# Designing a minibinder for a bacterial PIN domain nuclease

The target is a bacterial PIN domain nuclease: MEEIDAKVKKLFKGHQVVGLDTMPFIYSLEARKPYIPFLKSIFYYIEKGLAKGVTSVITLIEILVKPIKDQNLKAVRNYKFVLNNFPNLKMVNIDTNVAEKGAELRALYGIRTPDALQVASAIENQATIFLSNDYNLKKIKEIEIVLLKQMMDQFK

The starting minibinder: MSEELKEELFESMDWVIEEYGEDGEKEESKAPFFIDPRVALSFYRRLIRDNGLEEEFEEYRRRR

Predicted complex (target, then binder):
């Protein structure tokens, strides 16, 4: 635990804004045990203000699918409330600037549109790292892509 | 804080307490999408305290 916290603090040191893909949120909801200690630490330090988190409305799409399918309206409202009110976490809209940056990323790297929009949202909102688990994003040069799985493997 | 935001806070906090207990340790698999129920309750309690809503929330809990 303390080594995980030190690693997360080191990751955030030198970065004031961290971009978040959908997987930190989805893995937390699925309680994926190998990732839980890191995800708890990541969200804890965002809450405490060590860094600001940025994600886009693409994350909202992904987290609402299951509760909507389950007709669990209280979960839908709760997930929206937490995402909109979590300290130091900003969920940004996809405007024309983000769309244009996303088009550039797609043209350069051939990545899928949802991925391009998530990364573009982070870039356009001053993020200097982007936390994901999608290896296909590592080819992107415009922002440092940090794979949570690789961070975890360093604790062997 | 607006009345609508206050109601959303109360409903959200109440739902987490019902699902995970007052201390958030009932079941880990049902945590709100990116935070531990204990962290979520800490966040909600801070909002309650910072807005002076402690008595209103207790009354909300009694009436439902």
């Amino acid at each position: 635990m303390e080594e995980i916290d030190a690693k997360v603090k080191k990751l955030f040191k030198g970065h004031q804004v961290v971009g978040l893909d959908t997987m930190p949120f989805i893995y937390s909801l699925e309680a994926r045990k190998p990732y839980i200690p890191f995800l708890k630490s990541i969200f804890y330090y965002i809450e405490k203000g060590l860094a600001k988190g940025v994600t886009s409305v693409i994350t909202l799409i992904e987290i609402l699918v299951k509760p909507i399918k389950d007709q669990n309206l209280k979960a839908v409202r709760n997930y929206k409330f937490v995402l909109n009110n979590f300290p130091n976490l900003k969920m940004v809209n996809i405007d024309t600037n983000v769309a244009e940056k996303g088009a550039e990323l797609r043209a350069l790297y051939g990545i899928r549109t949802p991925d391009a929009l998530q990364v573009a949202s982070a870039i356009e909102n001053q993020a200097t790292i982007f936390l994901s688990n999608d290896y296909n994003l590592k080819k992107i040069k415009e922002i440092e892509i940090v794979l949570l799985k690789q961070m975890m493997d360093q604790f062997k | 804080m607006s009345e609508e935001l206050k109601e959303e806070l109360f409903e959200s906090m109440d739902w987490v307490i019902e699902e995970y207990g007052e201390d958030g340790e009932k079941e880990e698999s049902k945590a709100p999408f990116f935070i531990d129920p204990r962290v979520a309750l800490s966040f909600y309690r801070r909002l309650i305290r910072d807005n002076g809503l402690e008595e209103e929330f207790e009354e909300y809990r009694r009436r439902r």

Every structure and outcome here reflects how a prediction model sees the interface, and none was measured in a laboratory.

## The binder's first helix and loop

What does isoleucine in place of Glu8, in the binder's first helix, do? The starting design has no reliable placement on the target, so Glu8 has no known partners. The variant ranks about level with it and is also unplaced. Trading this charge for a hydrophobic group is not enough to define an interface.

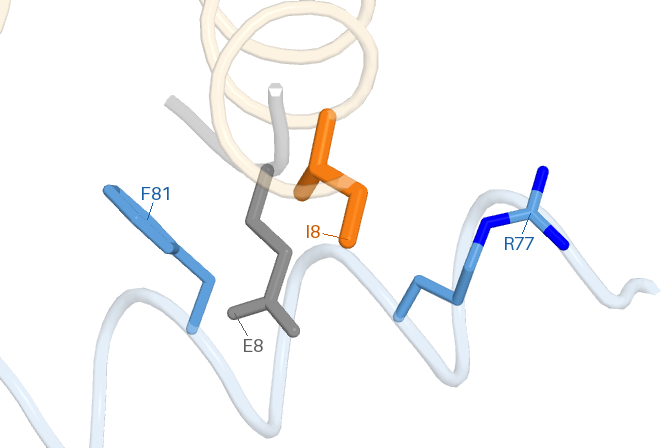
Isoleucine in place of Glu8 near target Arg77 and Phe81, with the old side chain gray, the new one orange and target residues blue. These views use one predicted model apiece and draw its polar contacts as dashes; some don't hold up in repeat predictions, and the text doesn't count them.

What about asparagine in place of Leu5, in the same helix, with glutamine in place of Glu28 in the loop? Neither original residue has assignable contacts. Predicted affinity hardly moves. Asn5 grazes target Phe81 and Gln28 finds no lasting partner, so the starting sequence remains the working design.

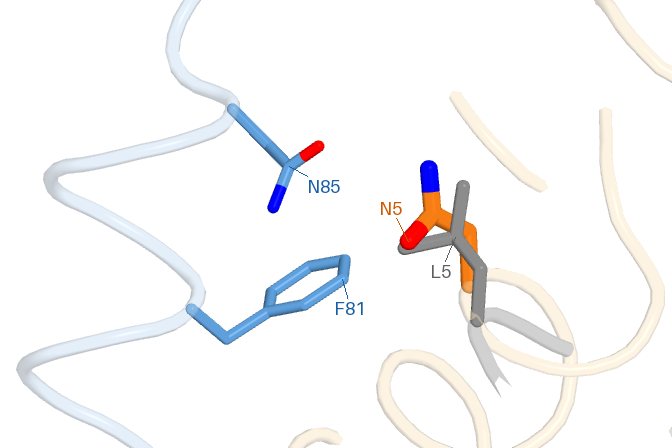
Asparagine in place of Leu5, with target Phe81 and Asn85.

How does the binder fare with proline in place of Phe34 in the loop and valine in place of Leu47 in the second helix? Again, the old residues have no dependable contacts. Computed binding goes up sharply, and this variant becomes the working design. Pro34 rests against target Leu29, Ile63 and Tyr79, while Val47 makes no consistent contact. Proline's compact ring may suit this hydrophobic patch and fix the loop's shape, although the two mutations are not tested separately.

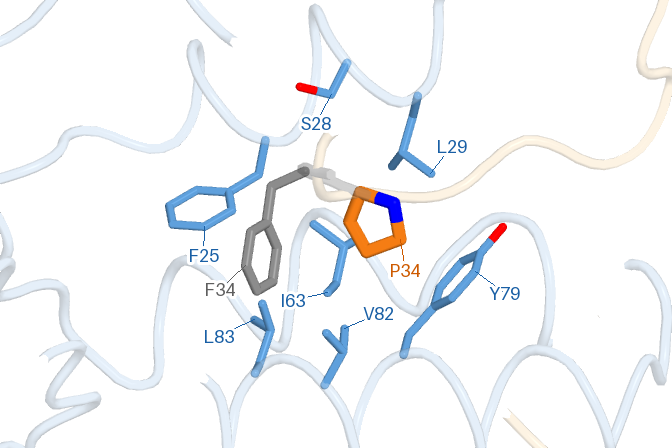
Proline in place of Phe34, with target residues including Leu29, Ile63 and Tyr79.

What follows from arginine in place of Glu11, in the first helix, and glycine in place of Pro34? Glu11 forms a salt bridge with target Arg77, and Pro34 fills the patch just described. Predicted affinity falls steeply, and the binder no longer has a clear position. Either the reversed charge or the loss of proline's packing and rigidity could be responsible.

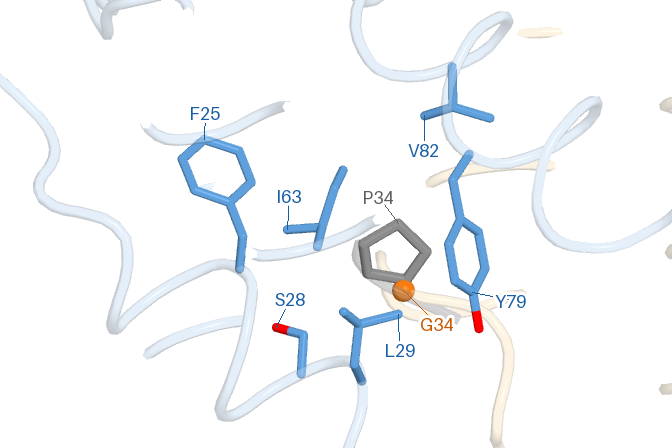
Glycine in place of Pro34, with target residues including Leu29, Ile63 and Tyr79.

How does the loop respond to aspartate in place of Pro32 and phenylalanine in place of Pro34? Both prolines touch target Leu29, and the backbone of Pro32 hydrogen-bonds to target Tyr79. This is a far poorer predicted binder, with no settled pose. It restores the starting residue at 34 while keeping Val47, which hints that proline drove the earlier gain, but a new charge beside a hydrophobic patch could also do harm.

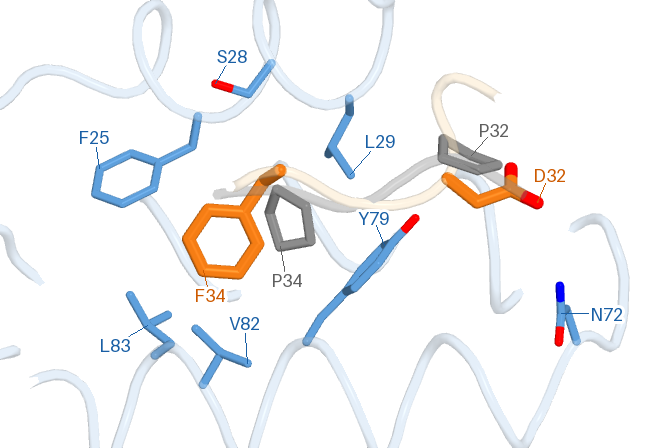
Aspartate in place of Pro32 and phenylalanine in place of Pro34, with target residues including Leu29 and Tyr79.

## The two helices and the loop between them

What is the effect of arginine in place of Glu11 when paired with glycine in place of Ser42, in the second helix? Glu11 pairs with target Arg77, and Ser42 only brushes target Glu47 and Lys48. Computed binding stays about the same, and neither mutation is kept. Arg11 lies against Arg77 despite their like charges, and Gly42 has no steady partner. The salt bridge looks dispensable, which points to Gly34 as the problem in the earlier Arg11 variant.

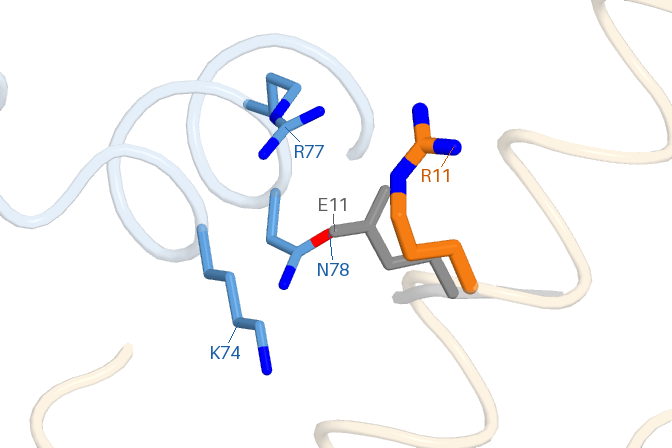
Arginine in place of Glu11, with target Lys74, Arg77 and Asn78.

What does aspartate in place of Arg38 do in the second helix? Arg38 lies against target Lys40, another positive residue. The variant ranks lower. Asp38 keeps that contact and adds a salt bridge to Lys40, while binder Val39 loses target Glu47 amid other shifts. These contacts do not clearly explain the drop, but they show that a new charge pair need not improve a prediction.

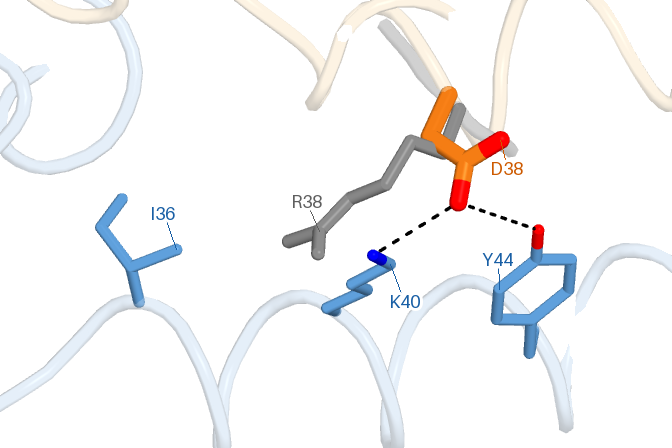
Aspartate in place of Arg38, with target Ile36, Lys40 and Tyr44.

And leucine in place of Ser42? The serine sits at the fringe, just reaching target Glu47 and Lys48. Predicted affinity is essentially unchanged, so serine stays. Leu42 meets target Tyr44, but binder Ile35 loses target Val82 and Leu83. With glycine also tolerated, position 42 seems to matter little.

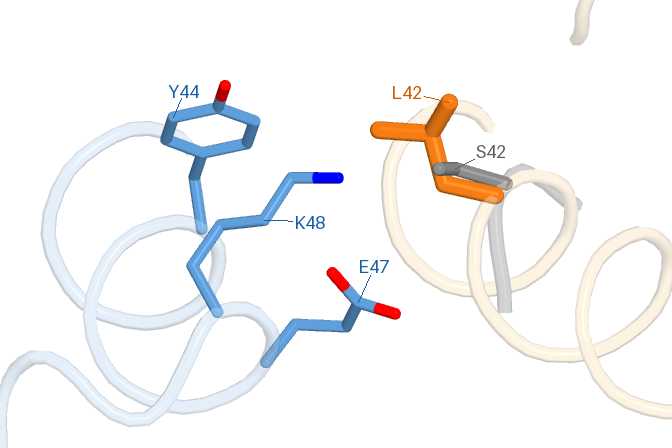
Leucine in place of Ser42, with target Tyr44, Glu47 and Lys48.

How does methionine in place of Phe33 affect the loop? The ring of Phe33 packs against target Tyr79 and Val82. Computed binding goes down. Met33 only skims target Ser28, Leu29, Asn78, Tyr79 and Val82, and although binder Ser12 gains a hydrogen bond to target Asn78, binder Leu5 loses target Phe81. A flexible chain probably cannot reproduce the broad, flat face of the ring.

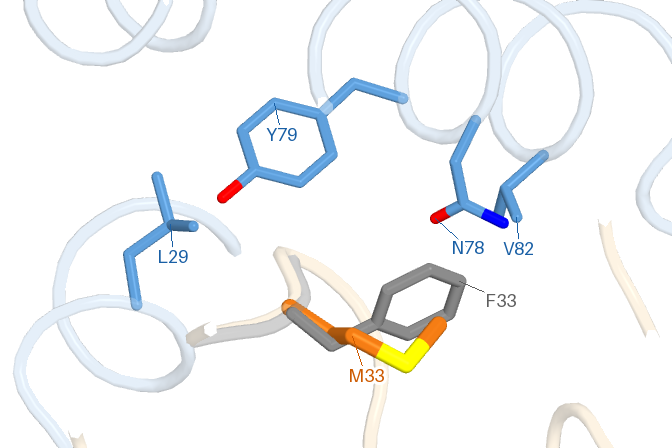
Methionine in place of Phe33, with target Leu29, Asn78, Tyr79 and Val82.

What happens with isoleucine in place of Val39 in the second helix? Val39 nestles among target Phe43, Tyr44, Glu47 and Phe86. The result is a poorer predicted binder. Ile39 keeps all those partners and also reaches target Lys40, so lost contacts are not the explanation. The extra carbon may crowd a site that valine already fills.

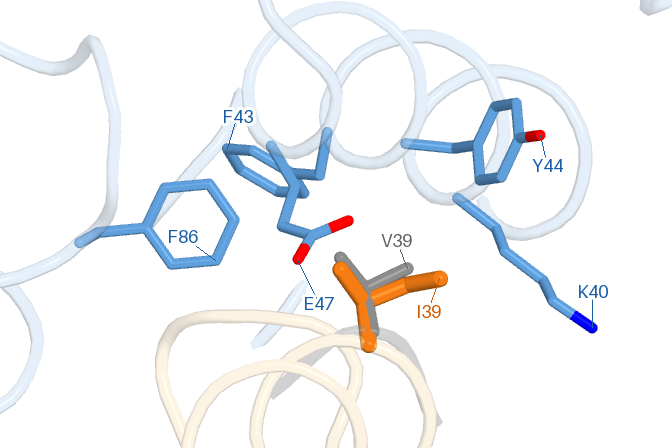
Isoleucine in place of Val39, with target Lys40, Phe43, Tyr44, Glu47 and Phe86.

What comes of glutamine in place of Trp15, in the first helix, together with arginine in place of the binder's Phe43, in the second? Trp15 leans on target Asn78, and Phe43 on target Glu47, Asn85, Phe86 and Pro87. The variant ranks far lower and cannot be placed with confidence. Exchanging aromatic rings for polar chains probably costs packing, but the blame cannot be divided between them.

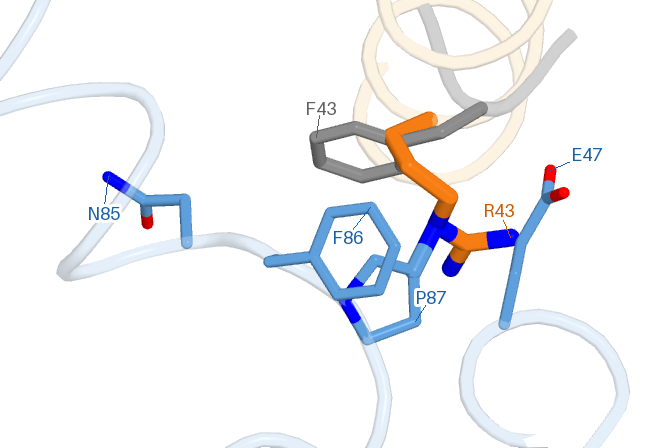
Arginine in place of binder Phe43, with target Glu47, Asn85, Phe86 and Pro87.

## The binder's loop around target Tyr79

How do leucine in place of Pro34 and histidine in place of Ile35 fare together? Pro34 touches target Leu29, Ile63 and Tyr79, while Ile35 sits among target Phe25, Phe43, Val82, Leu83 and Phe86. Predicted affinity falls a long way, leaving no trustworthy pose. Leucine lacks proline's backbone constraint and histidine brings polar atoms into an oily pocket, so either could be at fault.

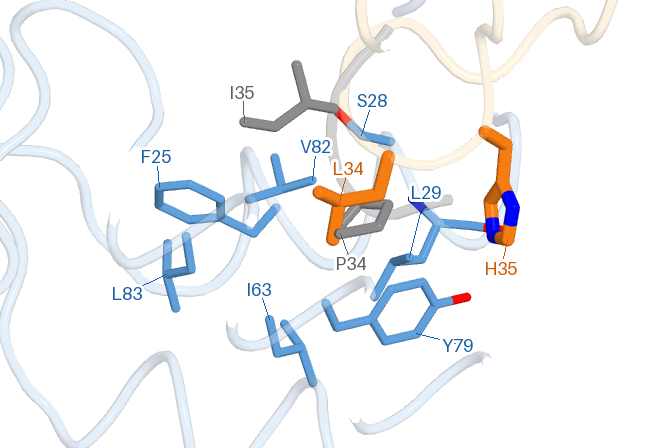
Leucine in place of Pro34 and histidine in place of Ile35, with target residues including Phe25, Leu29, Tyr79 and Val82.

What about leucine in place of Phe33 with glutamine in place of Pro34? Between them, the original residues cover target Leu29, Ile63, Tyr79 and Val82. Computed binding goes down heavily, and the placement becomes uncertain. The loss is consistent with a need for both rings, though this pair isolates neither.

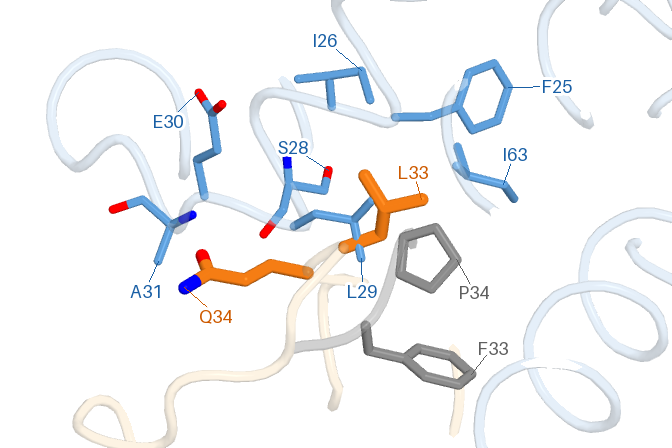
Leucine in place of Phe33 and glutamine in place of Pro34, laid onto the earlier design's pose near target Phe25, Leu29 and Ile63.

What does glycine in place of Pro32 do? This proline touches target Leu29 and hydrogen-bonds through its backbone to target Tyr79. The variant is a much better predicted binder and becomes the working design. Gly32 gives up Leu29 but keeps the hydrogen bond, and the backbone of binder Ala31 now bonds to Tyr79 too. Binder Phe33 gains target Asn78 and Trp15 gains target Ala75, while Ile35 loses target Leu83. Glycine's freedom probably lets the loop settle more closely around the tyrosine.

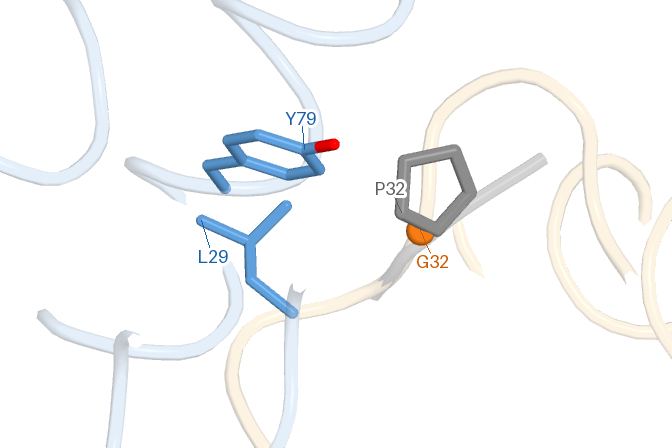
Glycine in place of Pro32, with target Leu29 and Tyr79.

## The surface around target Phe81, and the loop with its flanks

What is the effect of alanine in place of Ser12, in the first helix, and methionine in place of the binder's Tyr44, in the second? Ser12 contacts target Asn78 and Phe81, and Tyr44 contacts target Phe81 and Val82. The variant ranks alongside the working design and is not adopted. Ala12 keeps serine's partners, Met44 merely grazes Phe81, and binder Leu5 loses it. Neither the serine hydroxyl nor the tyrosine ring appears essential.

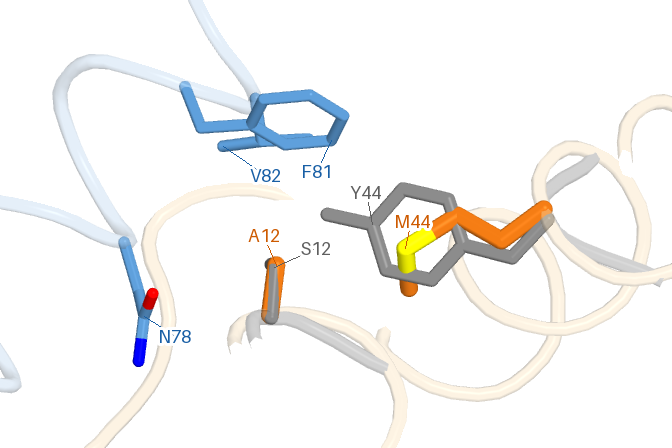
Alanine in place of Ser12 and methionine in place of binder Tyr44, with target Asn78, Phe81 and Val82.

How does the binder respond to phenylalanine in place of Gly32 and leucine in place of Arg46, in the second helix? Gly32 bonds to target Tyr79 through its backbone, and Arg46 forms a salt bridge with target Glu47, close to the like charge of target Lys48. Predicted affinity falls sharply, and no clear pose remains. A bulky ring may disrupt the turn that glycine allows, though the removed salt bridge could contribute.

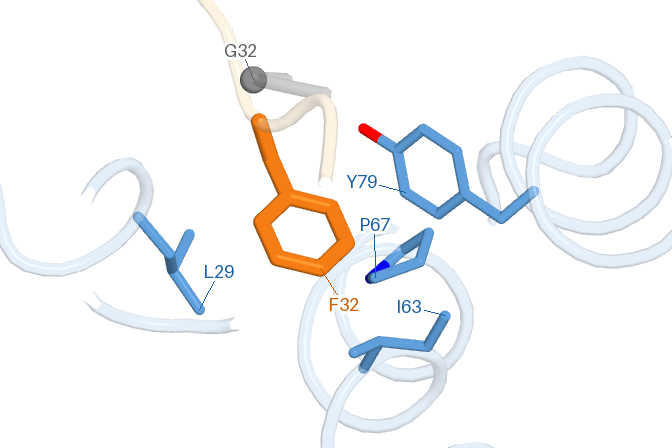
Phenylalanine in place of Gly32, with target Leu29, Ile63, Pro67 and Tyr79.

What do tyrosine in place of Glu27 and asparagine in place of Phe33 do to the loop? Glu27 forms a salt bridge with target Lys33. Phe33 packs against target Asn78, Tyr79 and Val82, with a backbone-to-backbone hydrogen bond to target Leu29. The variant ranks much lower, without a reliable placement. A small polar residue at 33 probably leaves that surface poorly covered, but the charge pair is removed at the same time.

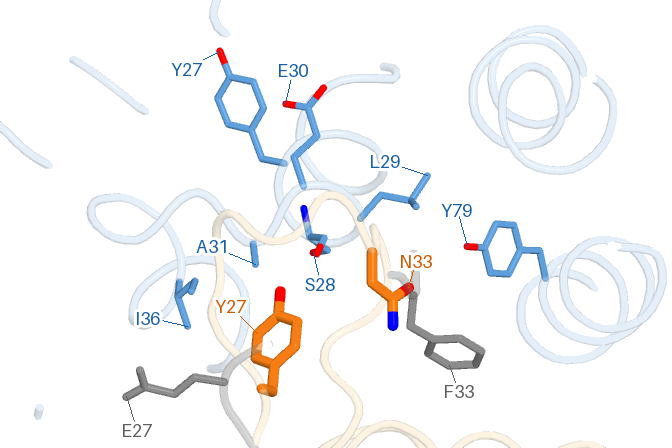
Tyrosine in place of Glu27 and asparagine in place of Phe33, laid onto the earlier design's pose near target Leu29, Ile36 and Tyr79.

What happens with methionine in place of Phe33 and serine in place of Ile35? Phe33 has the partners just described, and Ile35 fits against target Phe25, Phe43, Val82 and Phe86. This is a far poorer predicted binder, with no convincing pose. Methionine alone caused a smaller drop in the previous working design, suggesting that serine adds harm by leaving the hydrophobic pocket unfilled.

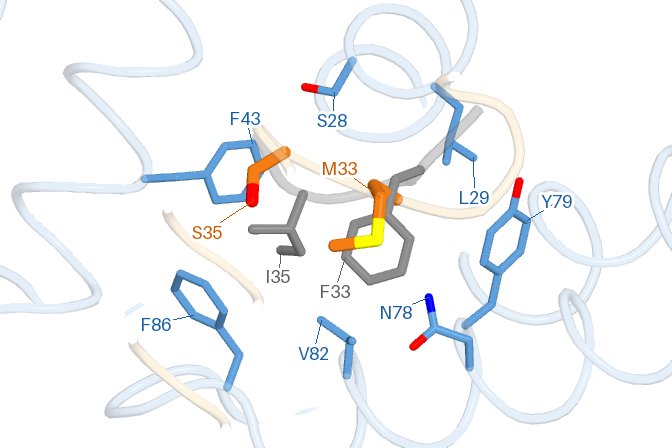
Methionine in place of Phe33 and serine in place of Ile35, with target residues including Phe43, Tyr79, Val82 and Phe86.

## What the target wants from a binder

The best design carries glycine in place of Pro32, proline in place of Phe34 and valine in place of Leu47. It ranks far higher than the start, and its predicted interface is confident.

Its sequence is: MSEELKEELFESMDWVIEEYGEDGEKEESKAGFPIDPRVALSFYRRVIRDNGLEEEFEEYRRRR

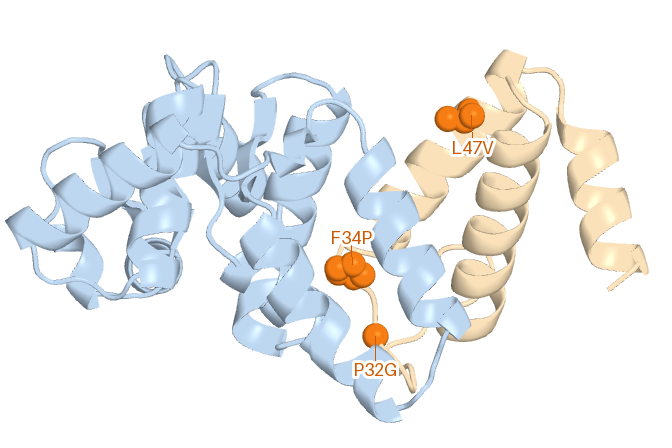
The final complex, with the target pale blue, the binder pale orange and side chains that differ from the start as orange spheres.

The predictions favor a loop shaped around target Tyr79. That means glycine at binder position 32, with the backbone at 31 and 32 free to hydrogen-bond, and an aromatic ring at 33 over target Asn78, Tyr79 and Val82. Proline at 34 and a hydrophobic residue such as isoleucine at 35 complete the motif, though their support comes from paired mutations.

In the helices, they favor valine over isoleucine at 39, arginine over aspartate at 38 and, less certainly, aromatic rings at 15 and 43. Binder positions 11, 12, 42 and 44 look more forgiving. The predictions argue against replacing the loop's hydrophobic residues with polar ones, adding bulk at 32 or 39, and assuming that an extra salt bridge makes a better design.